# Fitting a Nanobody to a DUF1971 Domain

A protein face built from strands and loops poses a mixed chemical problem. A binder must cover its nonpolar side chains while offering hydrogen bonds to the polar groups it shields from water. The target here was a DUF1971 domain-containing protein from an unclassified Symbiopectobacterium. All structures and binding outcomes below were computed, and none was measured.

Target sequence: MMISIPENYIHKYASTFWSHDSLPELVLGIHASKPGVYGSLSVMQGAVSYQVFSAADAPMPDSETRIEAGAFWVMTPDQWQRIAPLTEDSYFMIDFFADPEVKLQGFGLNKVLNVVERGIE

Starting nanobody: QVQLVESGGGLVQAGGSLRLSCAASGFTVRLANLYWYRQAPGKEREWVAAIRIFSDDTRYADSVKGRFTISRDNAKNTVYLQMNSLKPEDTAVYYCNVKVPYIPGSGAGYWGQGTQVTVSA

In silico complex, binder last:
Amino acid sequence: MMISIPENYIHKYASTFWSHDSLPELVLGIHASKPGVYGSLSVMQGAVSYQVFSAADAPMPDSETRIEAGAFWVMTPDQWQRIAPLTEDSYFMIDFFADPEVKLQGFGLNKVLNVVERGIE
Amino acid sequence: QVQLVESGGGLVQAGGSLRLSCAASGFTVRLANLYWYRQAPGKEREWVAAIRIFSDDTRYADSVKGRFTISRDNAKNTVYLQMNSLKPEDTAVYYCNVKVPYIPGSGAGYWGQGTQVTVSA
């Protein structure tokens, strides 16, 4: 699939660099980006699984993609997704992009990710 | 099309220095995540250094931290790796790798052909 970050979008947030054992619980669970927010998942070492789900409570992913060291994957908005390290030496990061006019509020990853699933309309 | 050409490798005695260059075309280095990797004979390719899109945030593998510096020159569209205090275990082919979120393409990233660094005792 040939997806890219839209040309006019700008960098809004950068994750820290994550290892196999340093992932936030939010990223390990099924989550979604805020509306209009793209991610670029970059893998430096090891391998990472990027999973897409039909719903936050879906028992199995609809798709799963292995991203190897030196590769990246564009995470589109409005998808239920999960990231899983596949190797002990996994080392990766995410950069987040949106239209310059999008105003993002929150702290840390809550600025770019939908961290609350309970009571979502 | 994206092209990357590494240069600056060679034979150097332990304790010496080299500066590697990666000349880029087909994209602007400011709009990419930029990386150096290396591969010694009989070993897997390993990540060495990263410099983040839109910023000067850098990160290094533990084995090179404090000795190597990644940088970019946006005007020359070039990425550098300054290698100081070289050790025989730094002997490898060094590869430039880029991830360009704004260009549609594979998740495999883009790689140069590499430049050989040989460090003698």

Residues are numbered sequentially along each chain, without an antibody numbering scheme. Every substitution was made in the binder, on the best design so far, called the baseline.

## Trial 1: F54H and R59K

In the binder's CDR2, Phe54 lay against target His11, and Arg59 against target Phe17. After F54H and R59K, the binder was predicted to bind about as before, so neither was kept. His54 preserved the His11 contact, while Lys59 touched Phe17 and also target Tyr91. Retaining a ring at one position and a positive charge at the other probably changed little.

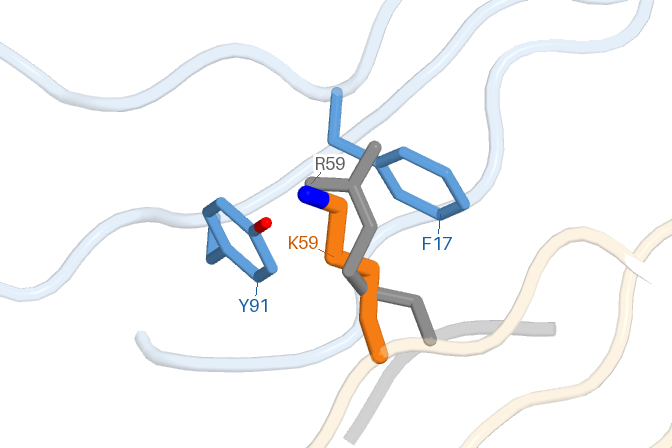
R59K beside target Phe17 and Tyr91, with the old side chain in gray, the new one in orange and target residues in blue. Only one of the repeated predictions is pictured each time, with dashes for its possible hydrogen bonds; the discussion ignores those that don't recur across predictions.

## Trial 2: R52N and Y102T

Arg52 of CDR2 formed a salt bridge with target Asp95, bonded to the backbone of Ser15 and Ile94, and touched Ala14 and Met93. Tyr102 of CDR3 covered target Ile5, Pro6, Glu7 and Phe97 and bonded to the Tyr9 backbone.

Against the baseline, the R52N/Y102T variant lost on predicted affinity. Asn52 managed only a hydrogen bond to Asp95, and Thr102 reached only Ile5 and Glu7. Either shortened side chain could have caused the loss.

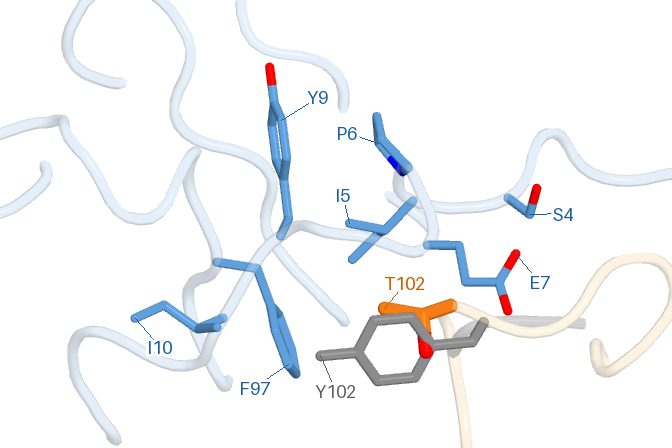
Y102T with target Ile5, Pro6, Glu7, Tyr9 and Phe97.

## Trial 3: V100I and P101N

In CDR3, Val100 grazed target Phe72. Pro101 contacted target Ile5, Ser40 and Phe97 and shared a backbone hydrogen bond with Ile5. The V100I/P101N variant was predicted to perform worse than the baseline.

Ile100 remained peripheral. Asn101 kept the backbone bond and added a hydrogen bond to Ser40, but binder Tyr102 lost contact with Ile5. Removing proline's constraint may have unsettled the loop, although the two substitutions were not separated.

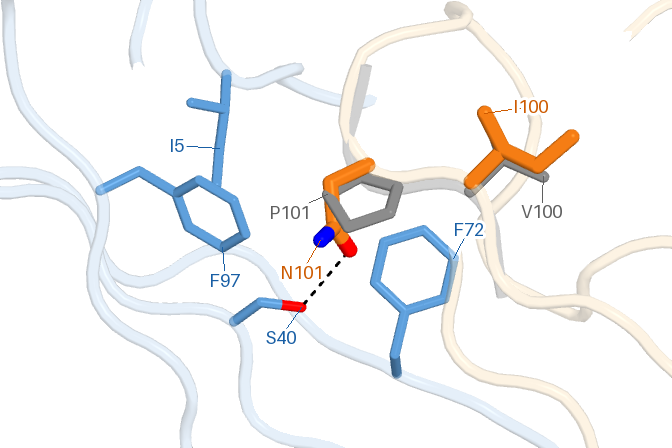
P101N and V100I with target Ile5, Ser40, Phe72 and Phe97.

## Trial 4: F54N and G107N

Phe54 rested on target His11, while Gly107 of CDR3 made a backbone hydrogen bond with target Phe72. After F54N and G107N, the binder was predicted to bind more tightly, and this variant became the baseline.

Asn107 retained that bond, added another to the Phe72 backbone, and reached target Met2 and Trp73. Asn54 only brushed His11, which binder Ile53 now contacted. Placing an amide where glycine offered no side chain was a plausible source of the gain, but neither substitution was tested alone.

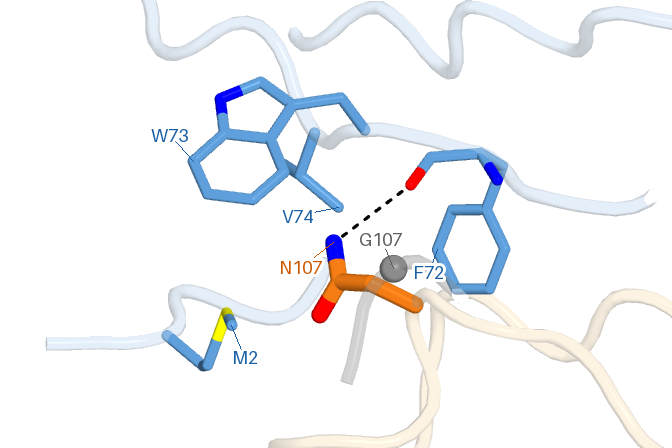
G107N with target Met2, Phe72, Trp73 and Val74.

## Trial 5: S106Q

Ser106 of CDR3 made only glancing contact with target Phe72. Against the baseline, S106Q roughly tied on predicted affinity and was set aside. Glutamine reached target Trp73 and Val74 and bonded to the Val74 backbone, while binder Asn107 lost target Met2. These changes may have offset each other.

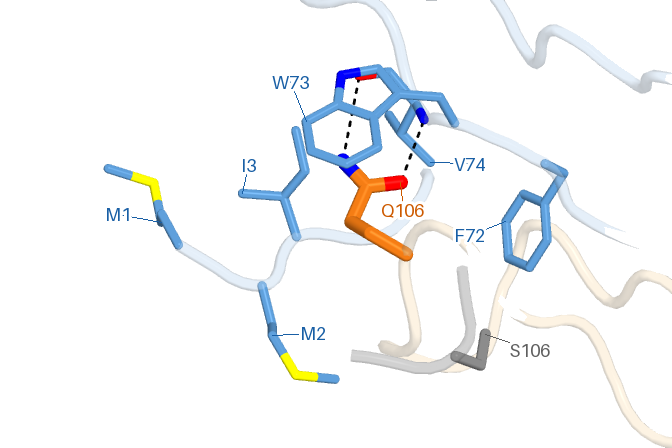
S106Q near target Met2, Phe72, Trp73 and Val74, with the old binder laid onto the new pose.

## Trial 6: A108P

Ala108 of CDR3 skimmed target Gly70 and Ala71. In the prediction, A108P performed on par with the baseline, which stayed unchanged. Proline lightly touched the same residues and Ala69, apparently fitting the loop without adding useful packing.

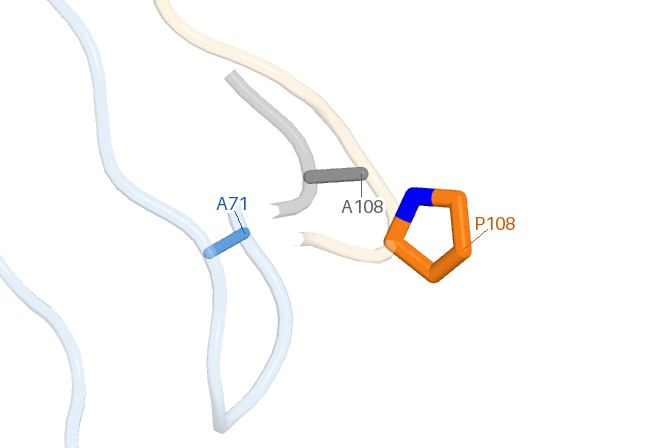
A108P beside target Ala71.

## Trial 7: P101M and Y102L

Pro101 bonded to the target Ile5 backbone and contacted Ile5, Ser40, Phe72 and Phe97. Tyr102 spanned target Ile5 to Glu7 and Phe97, and bonded to Tyr9. After P101M and Y102L, the binder was expected to bind more loosely.

Met101 lost the backbone bond and Phe72, while Leu102 retained only Ile5. Nonpolar character alone seemed insufficient to replace this pair of rings.

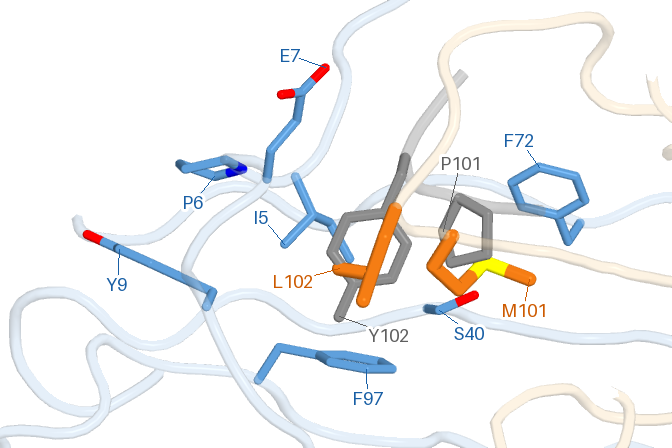
Y102L and P101M with target Ile5, Pro6, Glu7, Tyr9, Ser40, Phe72 and Phe97.

## Trial 8: P101L

P101L alone replaced the proline lying among target Ile5, Ser40, Phe72 and Phe97. The variant lost to the baseline on computed affinity.

Leucine kept all those contacts and the backbone bond. Its neighbors, however, shifted: binder Lys99 lost target Ser42, and binder Tyr102 lost target Ile5. Proline's value probably lay in shaping the loop, consistent with the asparagine and methionine variants.

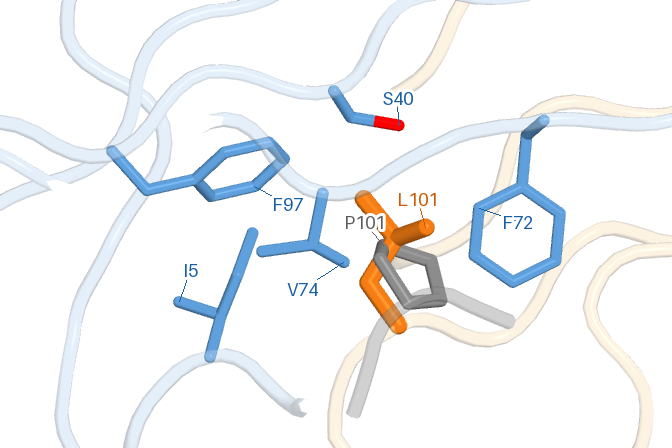
P101L with target Ile5, Ser40, Phe72, Val74 and Phe97.

## Trial 9: R59Y and N97Y

Arg59 contacted target Phe17 and, in this baseline, hydrogen-bonded to target Tyr91. Asn97, at the base of CDR3, grazed target Gly70. The R59Y/N97Y variant was predicted to perform far worse than the baseline.

The complex could not be modelled reliably, so no new contacts could be assigned. Crowding or the loss of charge was possible, but the cause remained unknown.

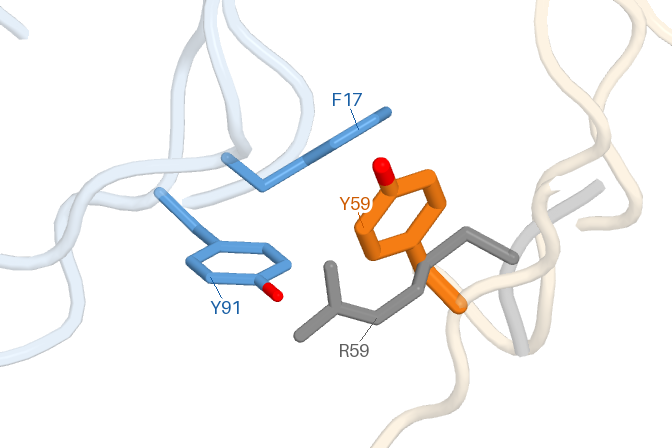
R59Y with target Phe17 and Tyr91.

## Trial 10: R52S

Arg52 paired with target Asp95, bonded to the Ser15 backbone, and lay against Ala14, Phe17 and Met93. After R52S, the binder was predicted to bind more loosely.

Serine made no persistent contact, and binder Tyr35 lost target Met93. This single substitution suggested that arginine's reach and charge mattered, in keeping with the earlier asparagine variant.

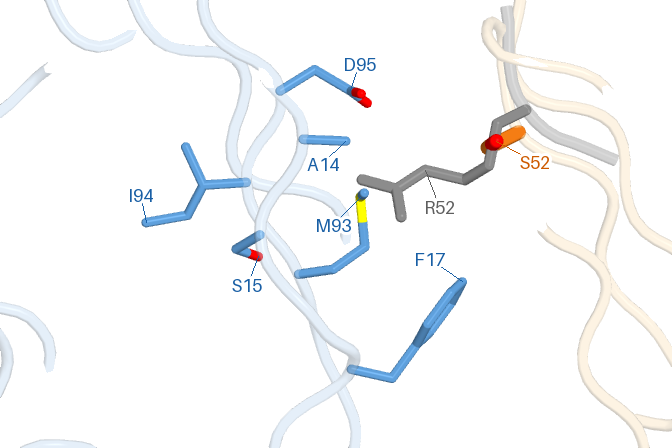
R52S with target Ala14, Ser15, Phe17, Met93, Ile94 and Asp95.

## Trial 11: Y102L and G105E

Tyr102 covered target Ile5, Pro6, Glu7 and Phe97 and bonded to Tyr9, while Gly105 of CDR3 brushed target Met2. Against the baseline, Y102L/G105E lost on predicted affinity.

Leucine gave up Pro6 and the hydrogen bond, and glutamate found no lasting partner. Tyrosine's ring and hydroxyl probably suited this loop better, although every replacement of it came with a second substitution.

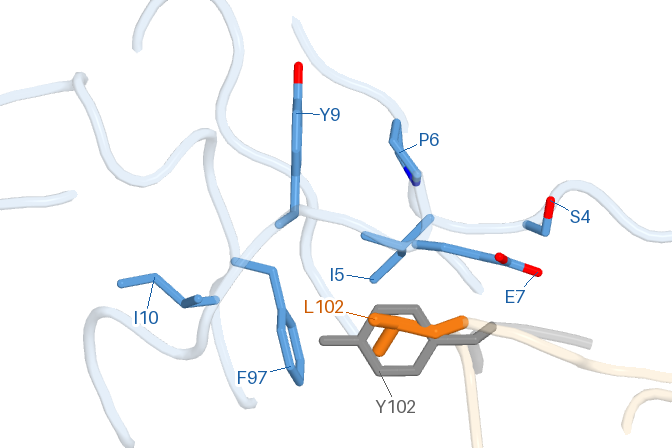
Y102L with target Ile5, Pro6, Glu7, Tyr9 and Phe97.

## Trial 12: S106A

S106A removed the hydroxyl from the serine that grazed target Phe72. The variant was modelled to perform on par with the baseline and was not kept. Alanine settled against Phe72, while binder Tyr37 lost target Met44. As with glutamine, the position appeared tolerant.

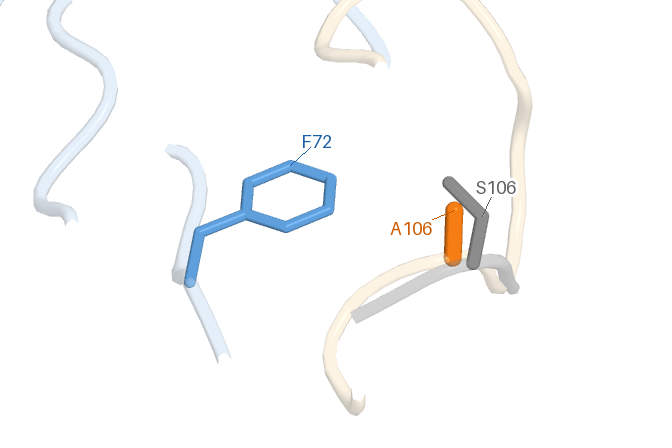
S106A beside target Phe72.

## Trial 13: A108F

Ala108 lay just within reach of target Gly70 and Ala71. After A108F, the binder was predicted to bind more tightly, and the substitution joined the baseline.

Phenylalanine packed against both residues, whose small size probably let a broad ring cover surface that alanine and proline only skimmed. The surroundings also adjusted: binder Tyr35 bonded to target Ser42 and binder Lys99 to the target Gly70 backbone, while binder Tyr37 lost its hold on target Met44.

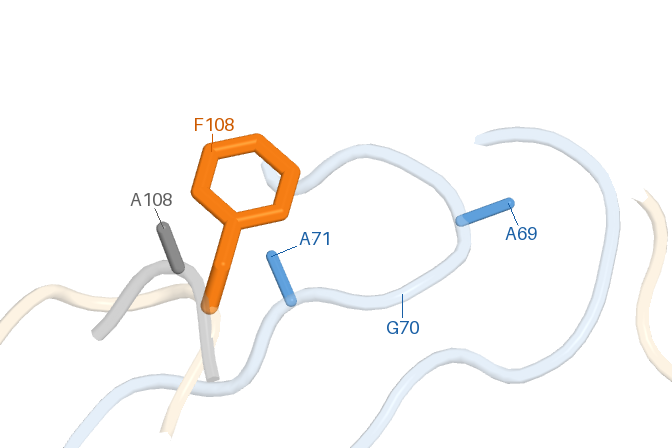
A108F with target Ala69, Gly70 and Ala71.

## Trial 14: R59Q and V100G

Arg59 rested on target Phe17, and Val100 brushed target Phe72. Against the baseline, R59Q/V100G lost heavily on predicted affinity.

Gln59 kept Phe17 and bonded to target Tyr91, and Gly100 remained peripheral. However, binder Pro101 lost its backbone bond to target Ile5, and binder Tyr102 lost Ile5 and Pro6. Glycine may have made CDR3 too flexible, though the lost charge at position 59 could also have contributed.

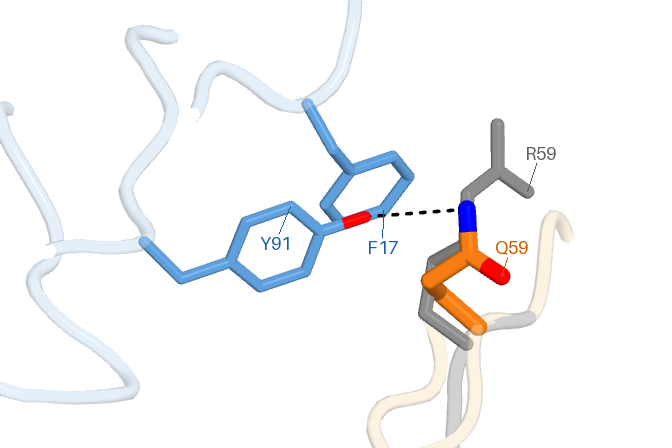
R59Q with target Phe17 and Tyr91.

## Trial 15: K99H

Lys99 of CDR3 bonded to the target Gly70 backbone and contacted Ala71 and Phe72. The K99H variant was predicted to perform better than the baseline and replaced it.

Histidine preserved these interactions, packed against Gly70 and Ser42, and hydrogen-bonded to Ser42. Binder Tyr37 and Asn97 also regained bonds to the backbone of target Met44 and Gly70, respectively, although binder Phe108 lost target Ala71. A compact ring with two nitrogens seemed well suited to bridging polar groups here.

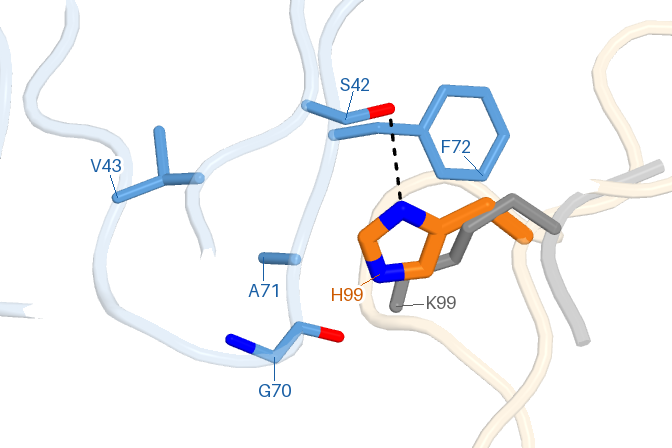
K99H with target Ser42, Gly70, Ala71 and Phe72.

## Trial 16: N97R

Asn97 now hydrogen-bonded to the target Gly70 backbone. After N97R, the binder was expected to bind more loosely.

Arginine kept the bond and added packing on Gly70, but binder Tyr35 lost its bond to target Ser42, and binder Tyr37 lost its packing on Gly70. The larger side chain probably crowded its neighbors, which would also fit the earlier tyrosine variant.

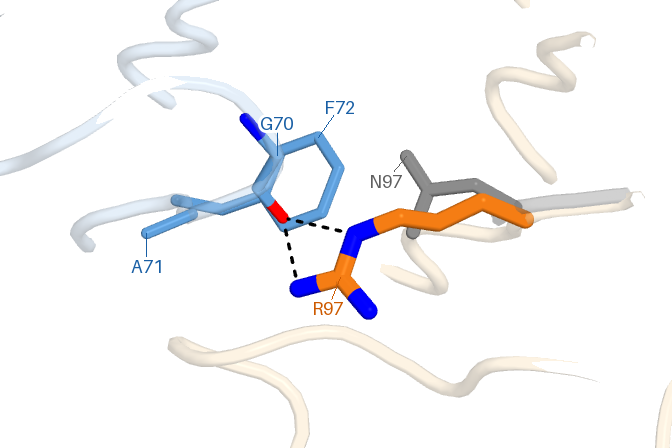
N97R with target Gly70, Ala71 and Phe72.

## Trial 17: I53S and V100S

Ile53 of CDR2 contacted target His11, Asp95 and Phe97, while Val100 grazed target Phe72. Against the baseline, I53S/V100S roughly tied on predicted affinity, and neither was kept.

Ser53 only brushed His11, and Ser100 stayed peripheral. New contacts from binder Arg52 to target Phe17, and from binder Ser106 to target Trp73 and Val74, may have compensated.

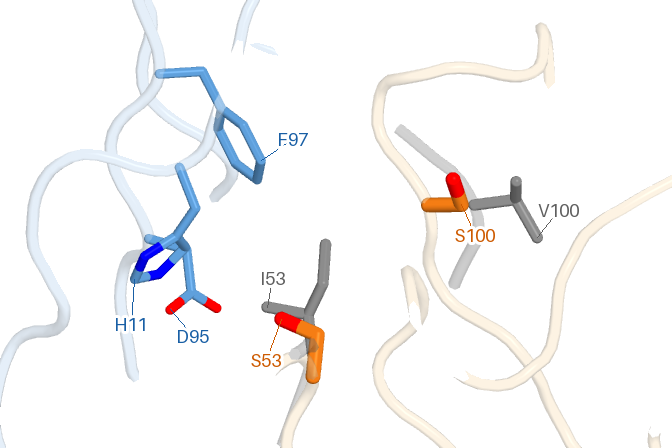
I53S and V100S with target His11, Asp95 and Phe97.

## What the target asks of a binder

The best design came from trial 15 and carried F54N, K99H, G107N and A108F. Its interface was modelled with confidence, and its predicted binding was far better than that of the starting nanobody.

Final nanobody: QVQLVESGGGLVQAGGSLRLSCAASGFTVRLANLYWYRQAPGKEREWVAAIRINSDDTRYADSVKGRFTISRDNAKNTVYLQMNSLKPEDTAVYYCNVHVPYIPGSNFGYWGQGTQVTVSA

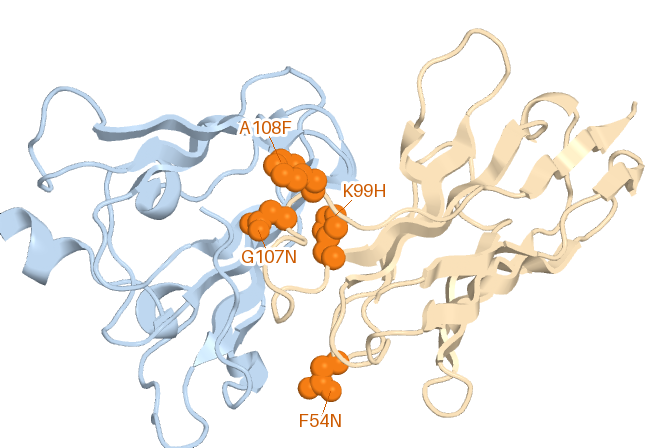
The whole final complex, with the target in pale blue, the binder in pale orange and side chains that differ from the start as orange spheres.

The predictions favored a long, positive side chain at binder position 52 to meet target Asp95, and proline at 101 to hold CDR3 against target Ile5 and Phe97. Histidine at 99 bridged target Ser42 and Gly70, and phenylalanine suited 108, near Gly70. Tyrosine at 102 and asparagine at 107 were supported only by paired substitutions. Binder Asn33, Tyr35, Tyr37 and Trp47 covered the surface around target Met44, Tyr91 and Met93 but were never varied.

Positions 53, 54 and 106 appeared tolerant. The predictions argued against shortening Arg52, replacing Pro101 or enlarging Asn97 and, less certainly, against glycine at 100 or an uncharged residue at 59. An added contact was no guarantee of better predicted binding, particularly when neighboring residues lost theirs.